User: The target is a bacterial CMP/dCMP-type deaminase domain-containing protein.

Target sequence: MSDIPNWDDYYLEICKVVAARSKDPNTQLGCVIAGPAHEIRTTGYNSFPRGIRDDVPERMARPAKYLWIEHAERNAICNAARCGTPLEGCTLYVEIMPCMDCARAIVQAGIREVIVSQERMAQYSSDYYNEHFGMVEVLFREAGVKVRRHPSP

Starting minibinder sequence: GRRELTEEEDHDESHFLERHPGLPLLLLRADAAKAAGDQAGFDATVGEIERYMDDHRLSPPQREVVNDMLAQ

Computed backbone of the complex, before any changes:
């Protein structure tokens, strides 16, 4: 009865597999965007953009890293754009709440639902960090984007 | 320092610096001056960073992040 995961468990696990390609030394995140019929439309992980050398150690160090690395969510959206894959009406999976920058891209791409990991989100408890996520949730609510913090099985 | 950041620390720094886009660039300028042995350029850039932190009323934890990066 519990052998086959529900779709949300399934896609959040796939986010971890996607994240495994990230070269970021501190944070590895993967993103999956699925259509209404549960087909995977695109994936992305946090990385330097295509063609940008990611074997230059100075670029992966603080603070340069924060200028060079593109987020998993925006990479997934841009991968779909490169392939001509529509994202209207899709559901986006990523374990941690998107930043405001990616949240704006998610809205503009026509994505209608965002699913994050309840357990991963619980690890982010600072007042500063919670204020930022609060702004993201306001943005999604006004745009009609549903947000859910999905519990682990 | 050169200690590895936790995932949460990395996310906190990323969010902090996204709201202060001039700071990473100033920090890189300070690094370049130090690497070139340009003490006057380094001191001037540190002064700009300190003024920025004062003008934007950065908290003590935020200042510690910046100062840690400068000490590298």
């Amino acid at each position: 009865m519990s052998d086959i995961p529900n779709w949300d468990d399934y896609y959040l696990e796939i986010c971890k597999v996607v994240a495994a390609r990230s070269k970021d030394p501190n944070t590895q995140l993967g993103c999956v965007i699925a259509g209404p019929a549960h087909e995977i439309r695109t994936t992305g992980y946090n990385s330097f953009p295509r063609g940008i050398r990611d074997d230059v150690p100075e670029r992966m160090a603080r603070p340069a890293k924060y200028l060079w690395i593109e987020h998993a969510e925006r990479n997934a959206i841009c991968n779909a754009a490169r392939c001509g894959t529509p994202l209207e009406g899709c559901t986006l999976y990523v374990e941690i709440m998107p930043c405001m920058d990616c949240a704006r891209a998610i809205v503009q791409a026509g994505i209608r639902e965002v699913i994050v990991s309840q357990e991963r989100m619980a690890q982010y408890s600072s007042d500063y960090y919670n204020e930022h996520f609060g702004m993201v949730e306001v943005l999604f609510r006004e745009a009609g984007v549903k947000v859910r913090r999905h519990p682990s099985p | 320092g050169r200690r590895e950041l936790t995932e949460e620390e990395d996310h906190d720094e990323s969010h902090f610096l996204e709201r202060h886009p001039g700071l990473p660039l100033l920090l890189l300028r300070a690094d370049a001056a130090k690497a070139a042995g340009d003490q006057a350029g380094f001191d001037a850039t540190v002064g700009e960073i300190e003024r920025y932190m004062d003008d934007h009323r950065l908290s003590p934890p935020q200042r510690e992040v910046v100062n840690d990066m400068l000490a590298q």

All structures and binding outcomes here come from prediction and scoring, not measurement.

What happens in the first trial, with alanine in place of the binder's Asp12?

Advisor: Asp12, in helix 1, only grazes the target's Ser126, Tyr128 and Tyr129. The substitution is expected to help, and this design becomes the baseline. Ala12 rests against target Tyr129 and makes a backbone hydrogen bond to it, while binder Glu8 gains contacts with Ser126 and Tyr129. A small, uncharged side chain probably lets the helix settle against the ring.

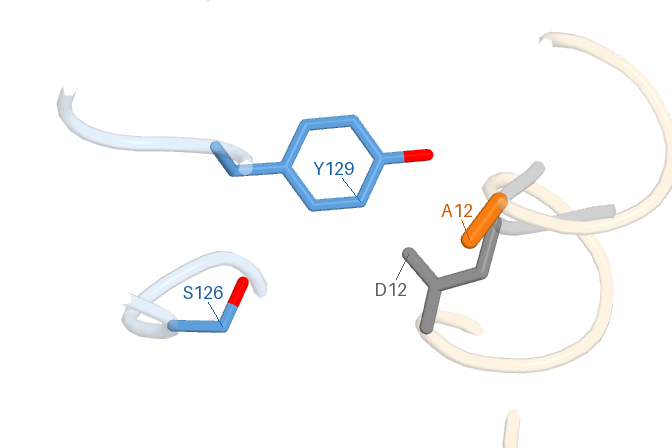
Alanine in place of Asp12, with the old side chain gray, the new one orange, and target Ser126 and Tyr129 blue. In every panel, a dashed line is a polar contact in that particular model; some don't hold up in repeat predictions, and the text doesn't count them.

User: What about serine in place of Glu18?

Advisor: Glu18, in helix 1, lies against target Tyr66 and hydrogen-bonds to target His71. Serine scores below the baseline. No reliable bound arrangement emerges, but serine may be too short to reach His71.

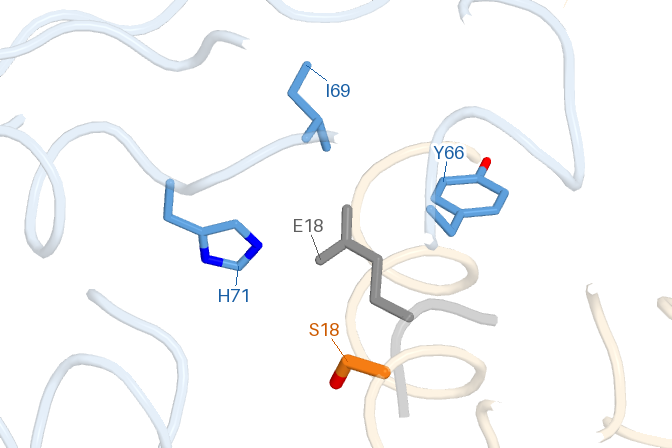
Serine in place of Glu18, with target Tyr66, Ile69 and His71.

User: And tyrosine in place of Leu5, with arginine in place of Glu7?

Advisor: Leu5, in a loop, touches target Arg62. Glu7, in helix 1, forms a salt bridge with target Arg120 and a hydrogen bond with Tyr124. The pair is expected to hurt. The binder's placement is uncertain; repulsion from Arg120 is plausible, though neither substitution is isolated.

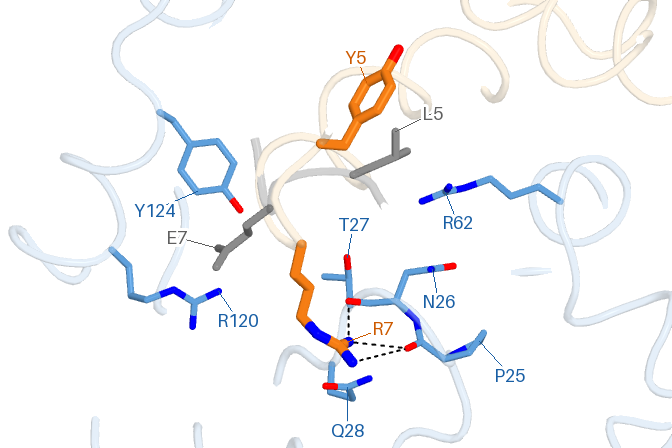
Tyrosine in place of Leu5 and arginine in place of Glu7, with target Arg62, Arg120 and Tyr124.

User: How does glutamate in place of Arg19 fare?

Advisor: Arg19, in helix 1, makes a salt bridge with target Asp101. Glutamate is inferior by the score. It merely brushes target His132, and losing the charge pair is the likely cost.

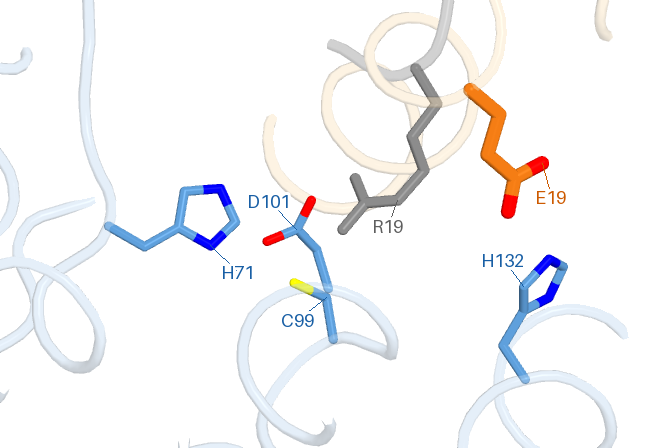
Glutamate in place of Arg19, with target Asp101 and His132.

User: And tyrosine in place of Arg19?

Advisor: The baseline's arginine still pairs with target Asp101. Tyrosine is expected to reduce affinity. Its ring leans on target His132, which apparently cannot make up for the salt bridge and several contacts lost elsewhere in helix 1.

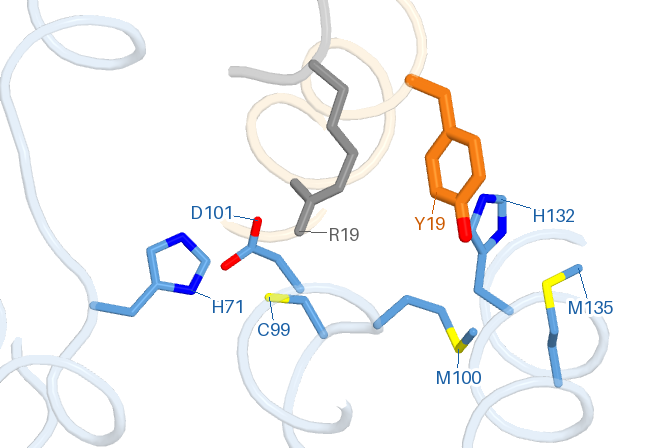
Tyrosine in place of Arg19, with target Asp101, His132 and Met135.

User: What does glutamate in place of Asp10 do?

Advisor: Asp10, in helix 1, touches the target's Asn26, hydrogen-bonds to Thr27 and pairs with Arg62. The variant scores about level with the baseline, which stays. Glu10 only skims Asn26 and Thr27, suggesting that the aspartate's contacts contribute little overall.

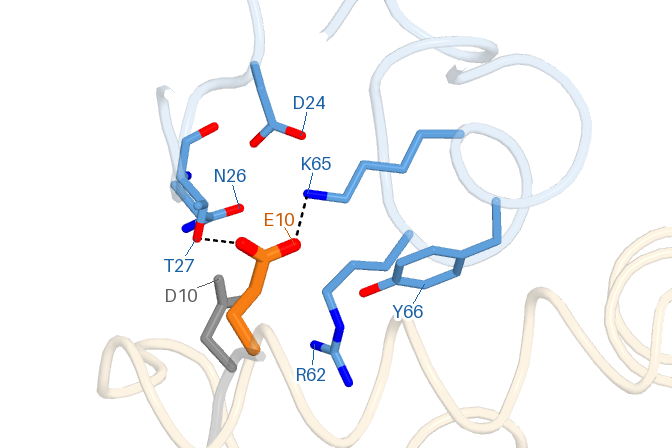
Glutamate in place of Asp10, with target Asn26, Thr27 and Arg62.

User: What about methionine in place of Asp31, with tyrosine in place of Met69?

Advisor: Asp31, in helix 2, has no consistent target contact, while Met69, in helix 4, meets target Arg62 and Pro63. This design scores far above the baseline and replaces it. Met31 now reaches Pro63, and Tyr69 keeps both of the old methionine's partners. Better nonpolar cover of the proline may explain the gain, but the credit belongs to the pair.

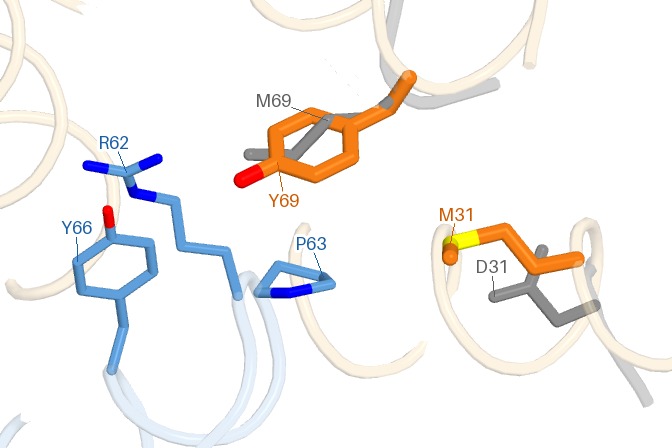
Methionine in place of Asp31 and tyrosine in place of Met69, with target Arg62, Pro63 and Tyr66.

User: And leucine in place of His11, with histidine in place of Tyr69?

Advisor: His11, in helix 1, sits against target Tyr124 and Tyr129, hydrogen-bonding to the latter; binder Tyr69 covers target Arg62 and Pro63. The combination is inferior by the score. Leu11 adds target Ile96 but loses the hydrogen bonding, and His69 keeps the same partners. Either that loss or the smaller ring at 69 could be responsible.

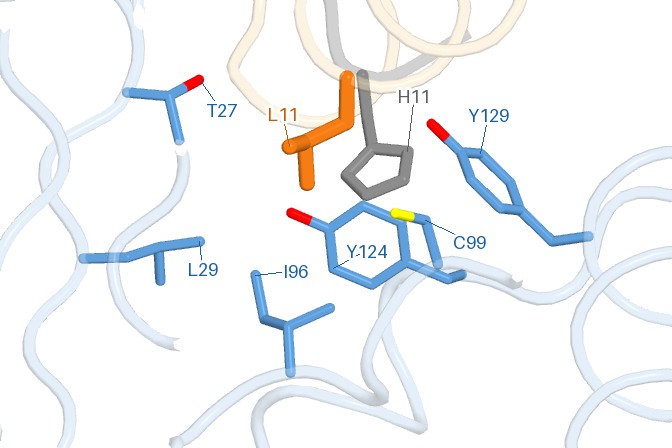
Leucine in place of His11, with target Ile96, Tyr124 and Tyr129.

User: How about isoleucine in place of His11, with tryptophan in place of Pro24?

Advisor: His11 engages the same two target tyrosines, and Pro24, in helix 2, touches target Pro63 and Leu67. Together the substitutions are expected to hurt greatly. Trp24 adds target Tyr66 and a hydrogen bond to Pro63's backbone, but Ile11 loses Tyr129 and binder Leu25 loses Leu67. Both trials at His11 suggest that its bond to Tyr129 matters, though neither isolates it.

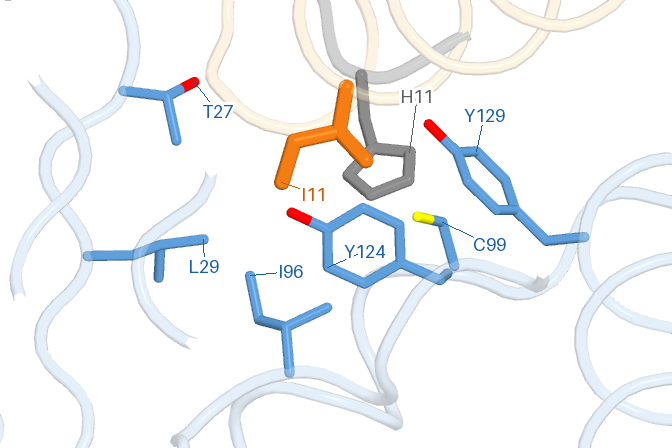
Isoleucine in place of His11, with target Thr27, Ile96, Tyr124 and Tyr129.

User: What comes of phenylalanine in place of Leu5, with proline in place of Leu17?

Advisor: Leu5 contacts target Arg62, and Leu17 contacts target Tyr66. The design scores far below the baseline. It has no dependable docked structure. Proline lacks a backbone amide hydrogen and may disrupt helix 1, though phenylalanine could contribute too.

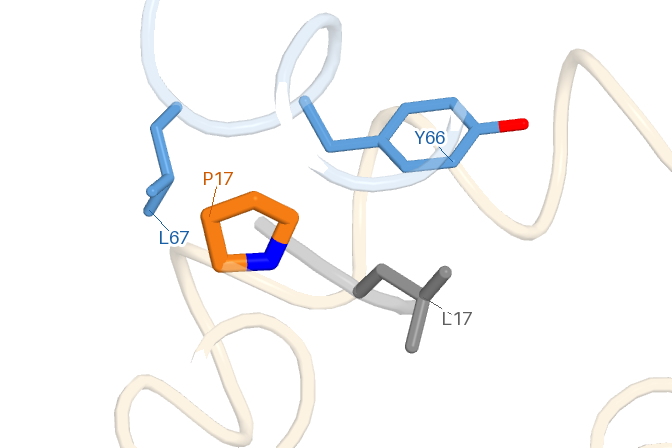
Proline in place of Leu17, with the old binder laid onto the new pose beside target Tyr66 and Leu67.

User: And methionine in place of Glu13?

Advisor: Glu13, in helix 1, lies against target Tyr66 and hydrogen-bonds to it. Methionine is expected to reduce affinity sharply. The complex cannot be modelled with confidence, but losing a good hydrogen-bond acceptor for the tyrosine is a plausible cause.

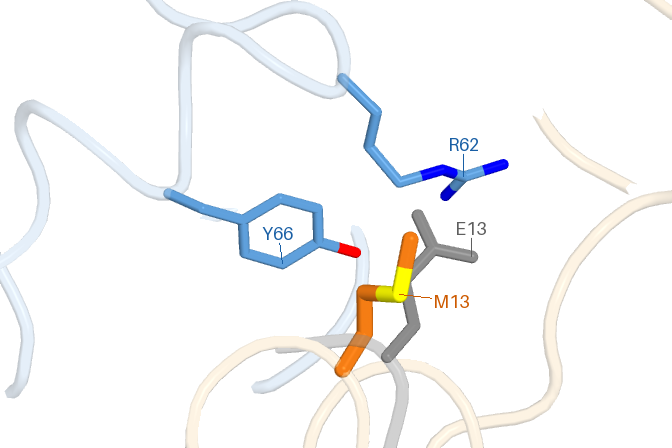
Methionine in place of Glu13, with target Arg62 and Tyr66.

User: What about leucine in place of Glu8, with tryptophan in place of Leu28?

Advisor: Glu8, in helix 1, touches the target's Tyr124 and Tyr129 and hydrogen-bonds to Ser126. Leu28, in helix 2, meets target Pro63 and Ala64. The pair is far inferior by the score, and its contacts are unresolved. Leucine's side chain cannot form those hydrogen bonds, and tryptophan may be too bulky.

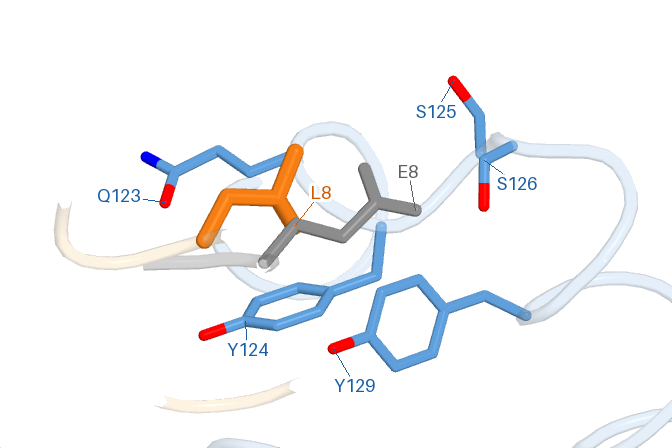
Leucine in place of Glu8, with target Tyr124, Ser126 and Tyr129.

User: And proline in place of Glu7, with phenylalanine in place of Ala12?

Advisor: Glu7 bonds with target Arg120 and Tyr124, while Ala12 rests on target Tyr129. These substitutions are expected to enhance affinity, and both enter the baseline. Pro7 fits against target Gln123 and Tyr124; Phe12 meets target Tyr128 and keeps the backbone hydrogen bond to Tyr129. Proline often suits a helix's first turn, and aromatic rings pack well together, so either may offset the lost salt bridge.

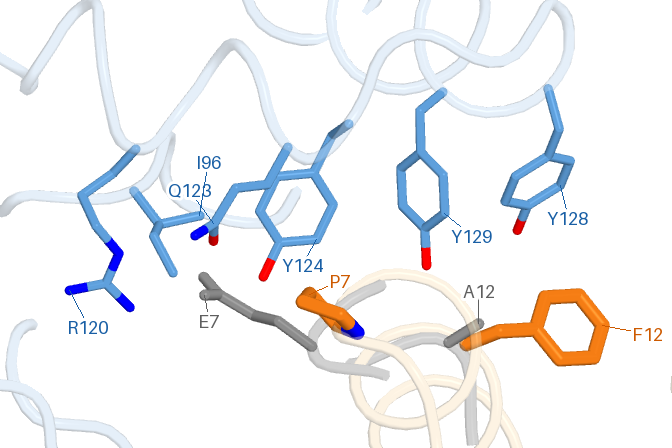
Proline in place of Glu7 and phenylalanine in place of Ala12, with target Gln123, Tyr124, Tyr128 and Tyr129.

User: How does serine in place of Glu18 fare alongside valine in place of Pro24?

Advisor: Glu18 touches target Tyr66, Ile69 and His71, and Pro24 touches target Pro63 and Leu67. The variant scores below the baseline. Val24 keeps both partners, but Ser18 hardly reaches Tyr66 or His71 and loses the hydrogen bond to the latter. As in the serine-only trial, the side chain seems too short.

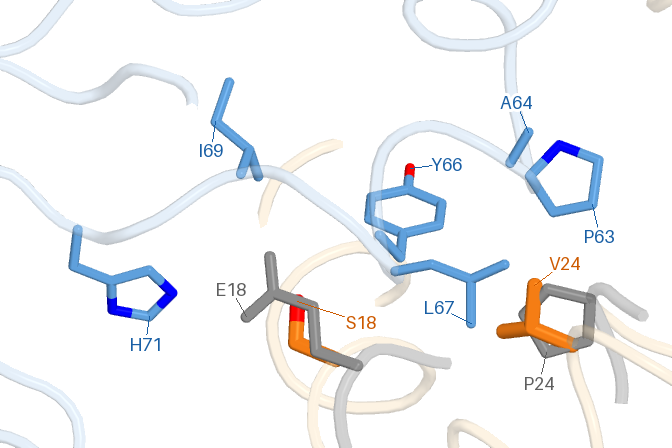
Serine in place of Glu18 and valine in place of Pro24, with target Pro63, Tyr66, Leu67 and His71.

User: What about leucine in place of both Arg19 and Pro21?

Advisor: In this baseline Arg19 only grazes target Cys99 and Asp101, and Pro21, in helix 2, brushes target Leu67. The pair is expected to hurt badly. Leu21 settles on Leu67, Leu19 has no lasting contact, and binder Pro7 loses target Gln123 and Tyr124. Helix 1 may shift, but the local contacts do not explain so large a drop.

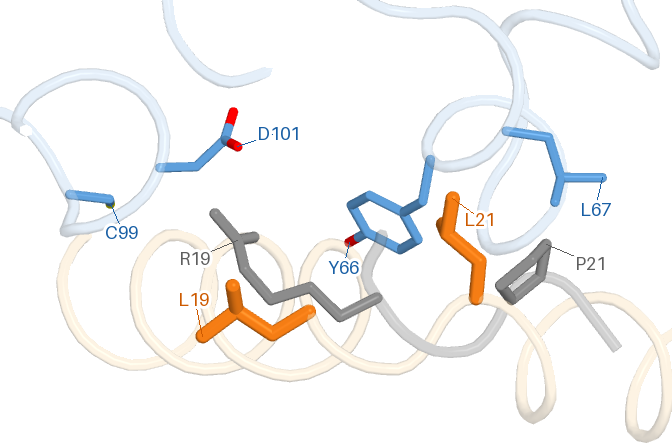
Leucine in place of Arg19 and Pro21, with target Leu67, Cys99 and Asp101.

User: And phenylalanine in place of Leu5 on its own?

Advisor: Leu5 lies against target Arg62. Phenylalanine is inferior by the score. It touches the same residue, so the contacts leave the result unexplained.

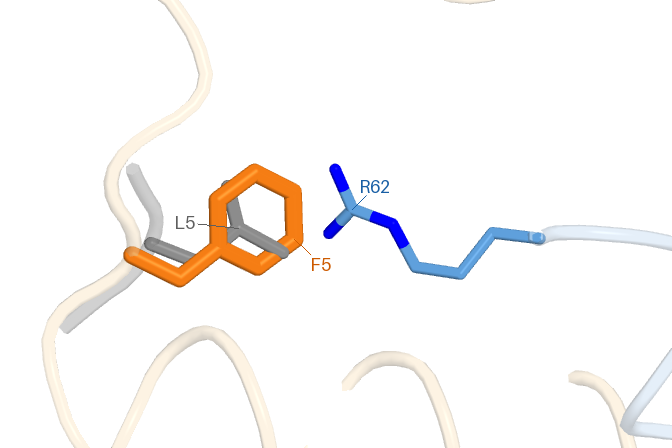
Phenylalanine in place of Leu5, with target Arg62.

User: What does arginine in place of Tyr69 do?

Advisor: Tyr69 covers target Arg62 and Pro63. Arginine is expected to reduce affinity. It loses Pro63 and brings a positive charge close to Arg62, probably adding repulsion to poorer packing.

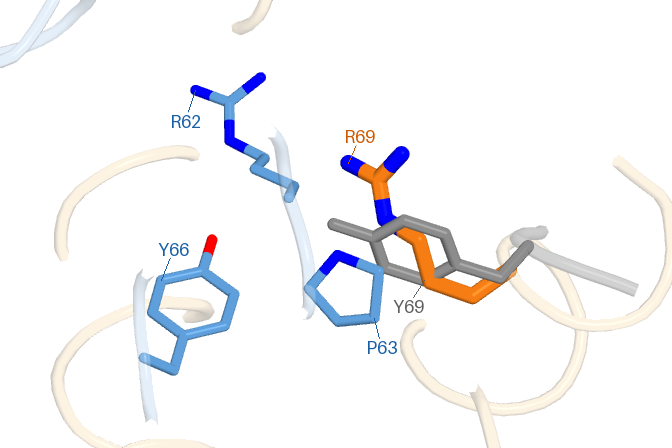
Arginine in place of Tyr69, with target Arg62 and Pro63.

User: How about tyrosine in place of Leu27, with isoleucine in place of Tyr69?

Advisor: Leu27, in helix 2, touches target Pro63, as does Tyr69, which also meets target Arg62. This design scores far below the baseline. The new residues keep those partners, but binder Leu28 and Met31 lose Pro63. New polar contacts with Arg62 apparently fail to compensate.

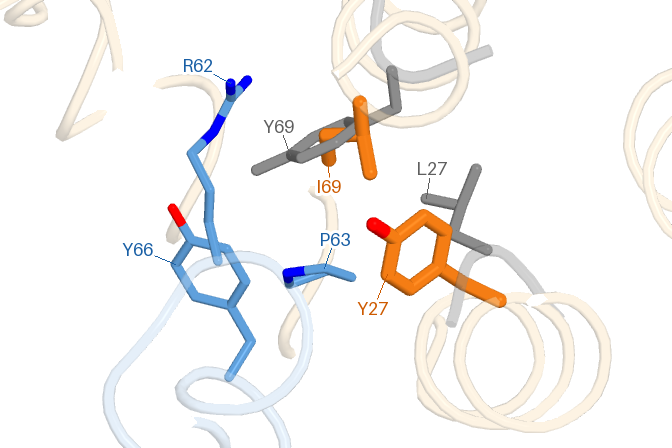
Tyrosine in place of Leu27 and isoleucine in place of Tyr69, with target Arg62 and Pro63.

User: And tyrosine in place of Leu27, with leucine in place of Tyr69?

Advisor: Again, both old residues touch target Pro63, and Tyr69 also touches target Arg62. The pair is expected to hurt, though less than the isoleucine version. Those contacts persist, yet binder Leu28 and Met31 again lose Pro63, perhaps crowded out by Tyr27. The two variants differ only at 69, where leucine may suit the helix better than beta-branched isoleucine.

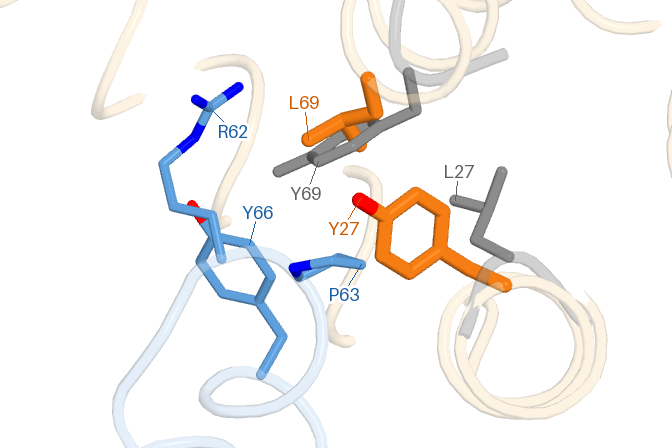
Tyrosine in place of Leu27 and leucine in place of Tyr69, with target Arg62 and Pro63.

User: Which design ranks highest overall?

Advisor: It carries proline in place of Glu7, phenylalanine in place of Asp12, methionine in place of Asp31 and tyrosine in place of Met69. It scores far above the start, and its interface is predicted with confidence.

Its sequence: GRRELTPEEDHFESHFLERHPGLPLLLLRAMAAKAAGDQAGFDATVGEIERYMDDHRLSPPQREVVNDYLAQ

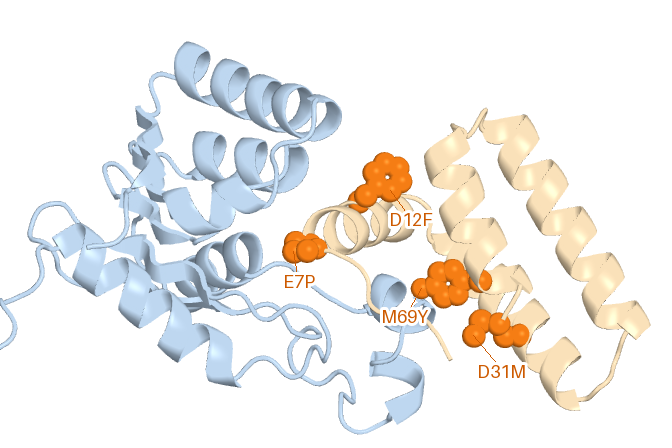
The whole final complex, with the target pale blue, the binder pale orange and side chains that differ from the start as orange spheres.

User: What does this target want from a binder?

Advisor: The predictions favor nonpolar cover around the target's Pro63, supplied by binder Pro24, Leu27, Leu28, Met31 and the ring of Tyr69. Along the target's stretch from Gln123 to Tyr129, they favor packing from binder Pro7 and Phe12, with hydrogen bonds from Glu8 and His11. At target Tyr66 and His71, they favor the long hydrogen-bond acceptors Glu13 and Glu18 on the binder, flanking nonpolar Leu17.

They also favor keeping binder Leu5 and Arg19. On the binder, they disfavor aromatic rings at 5, aspartate at 12, a short side chain at 18 and positive charge at 69. Paired substitutions argue, less directly, against proline within the body of helix 1 and bulky rings at 24, 27 or 28. Added nonpolar surface is expected to help where it fills a loose contact, and to hurt where it replaces the hydrogen bonds at 8, 11 or 13.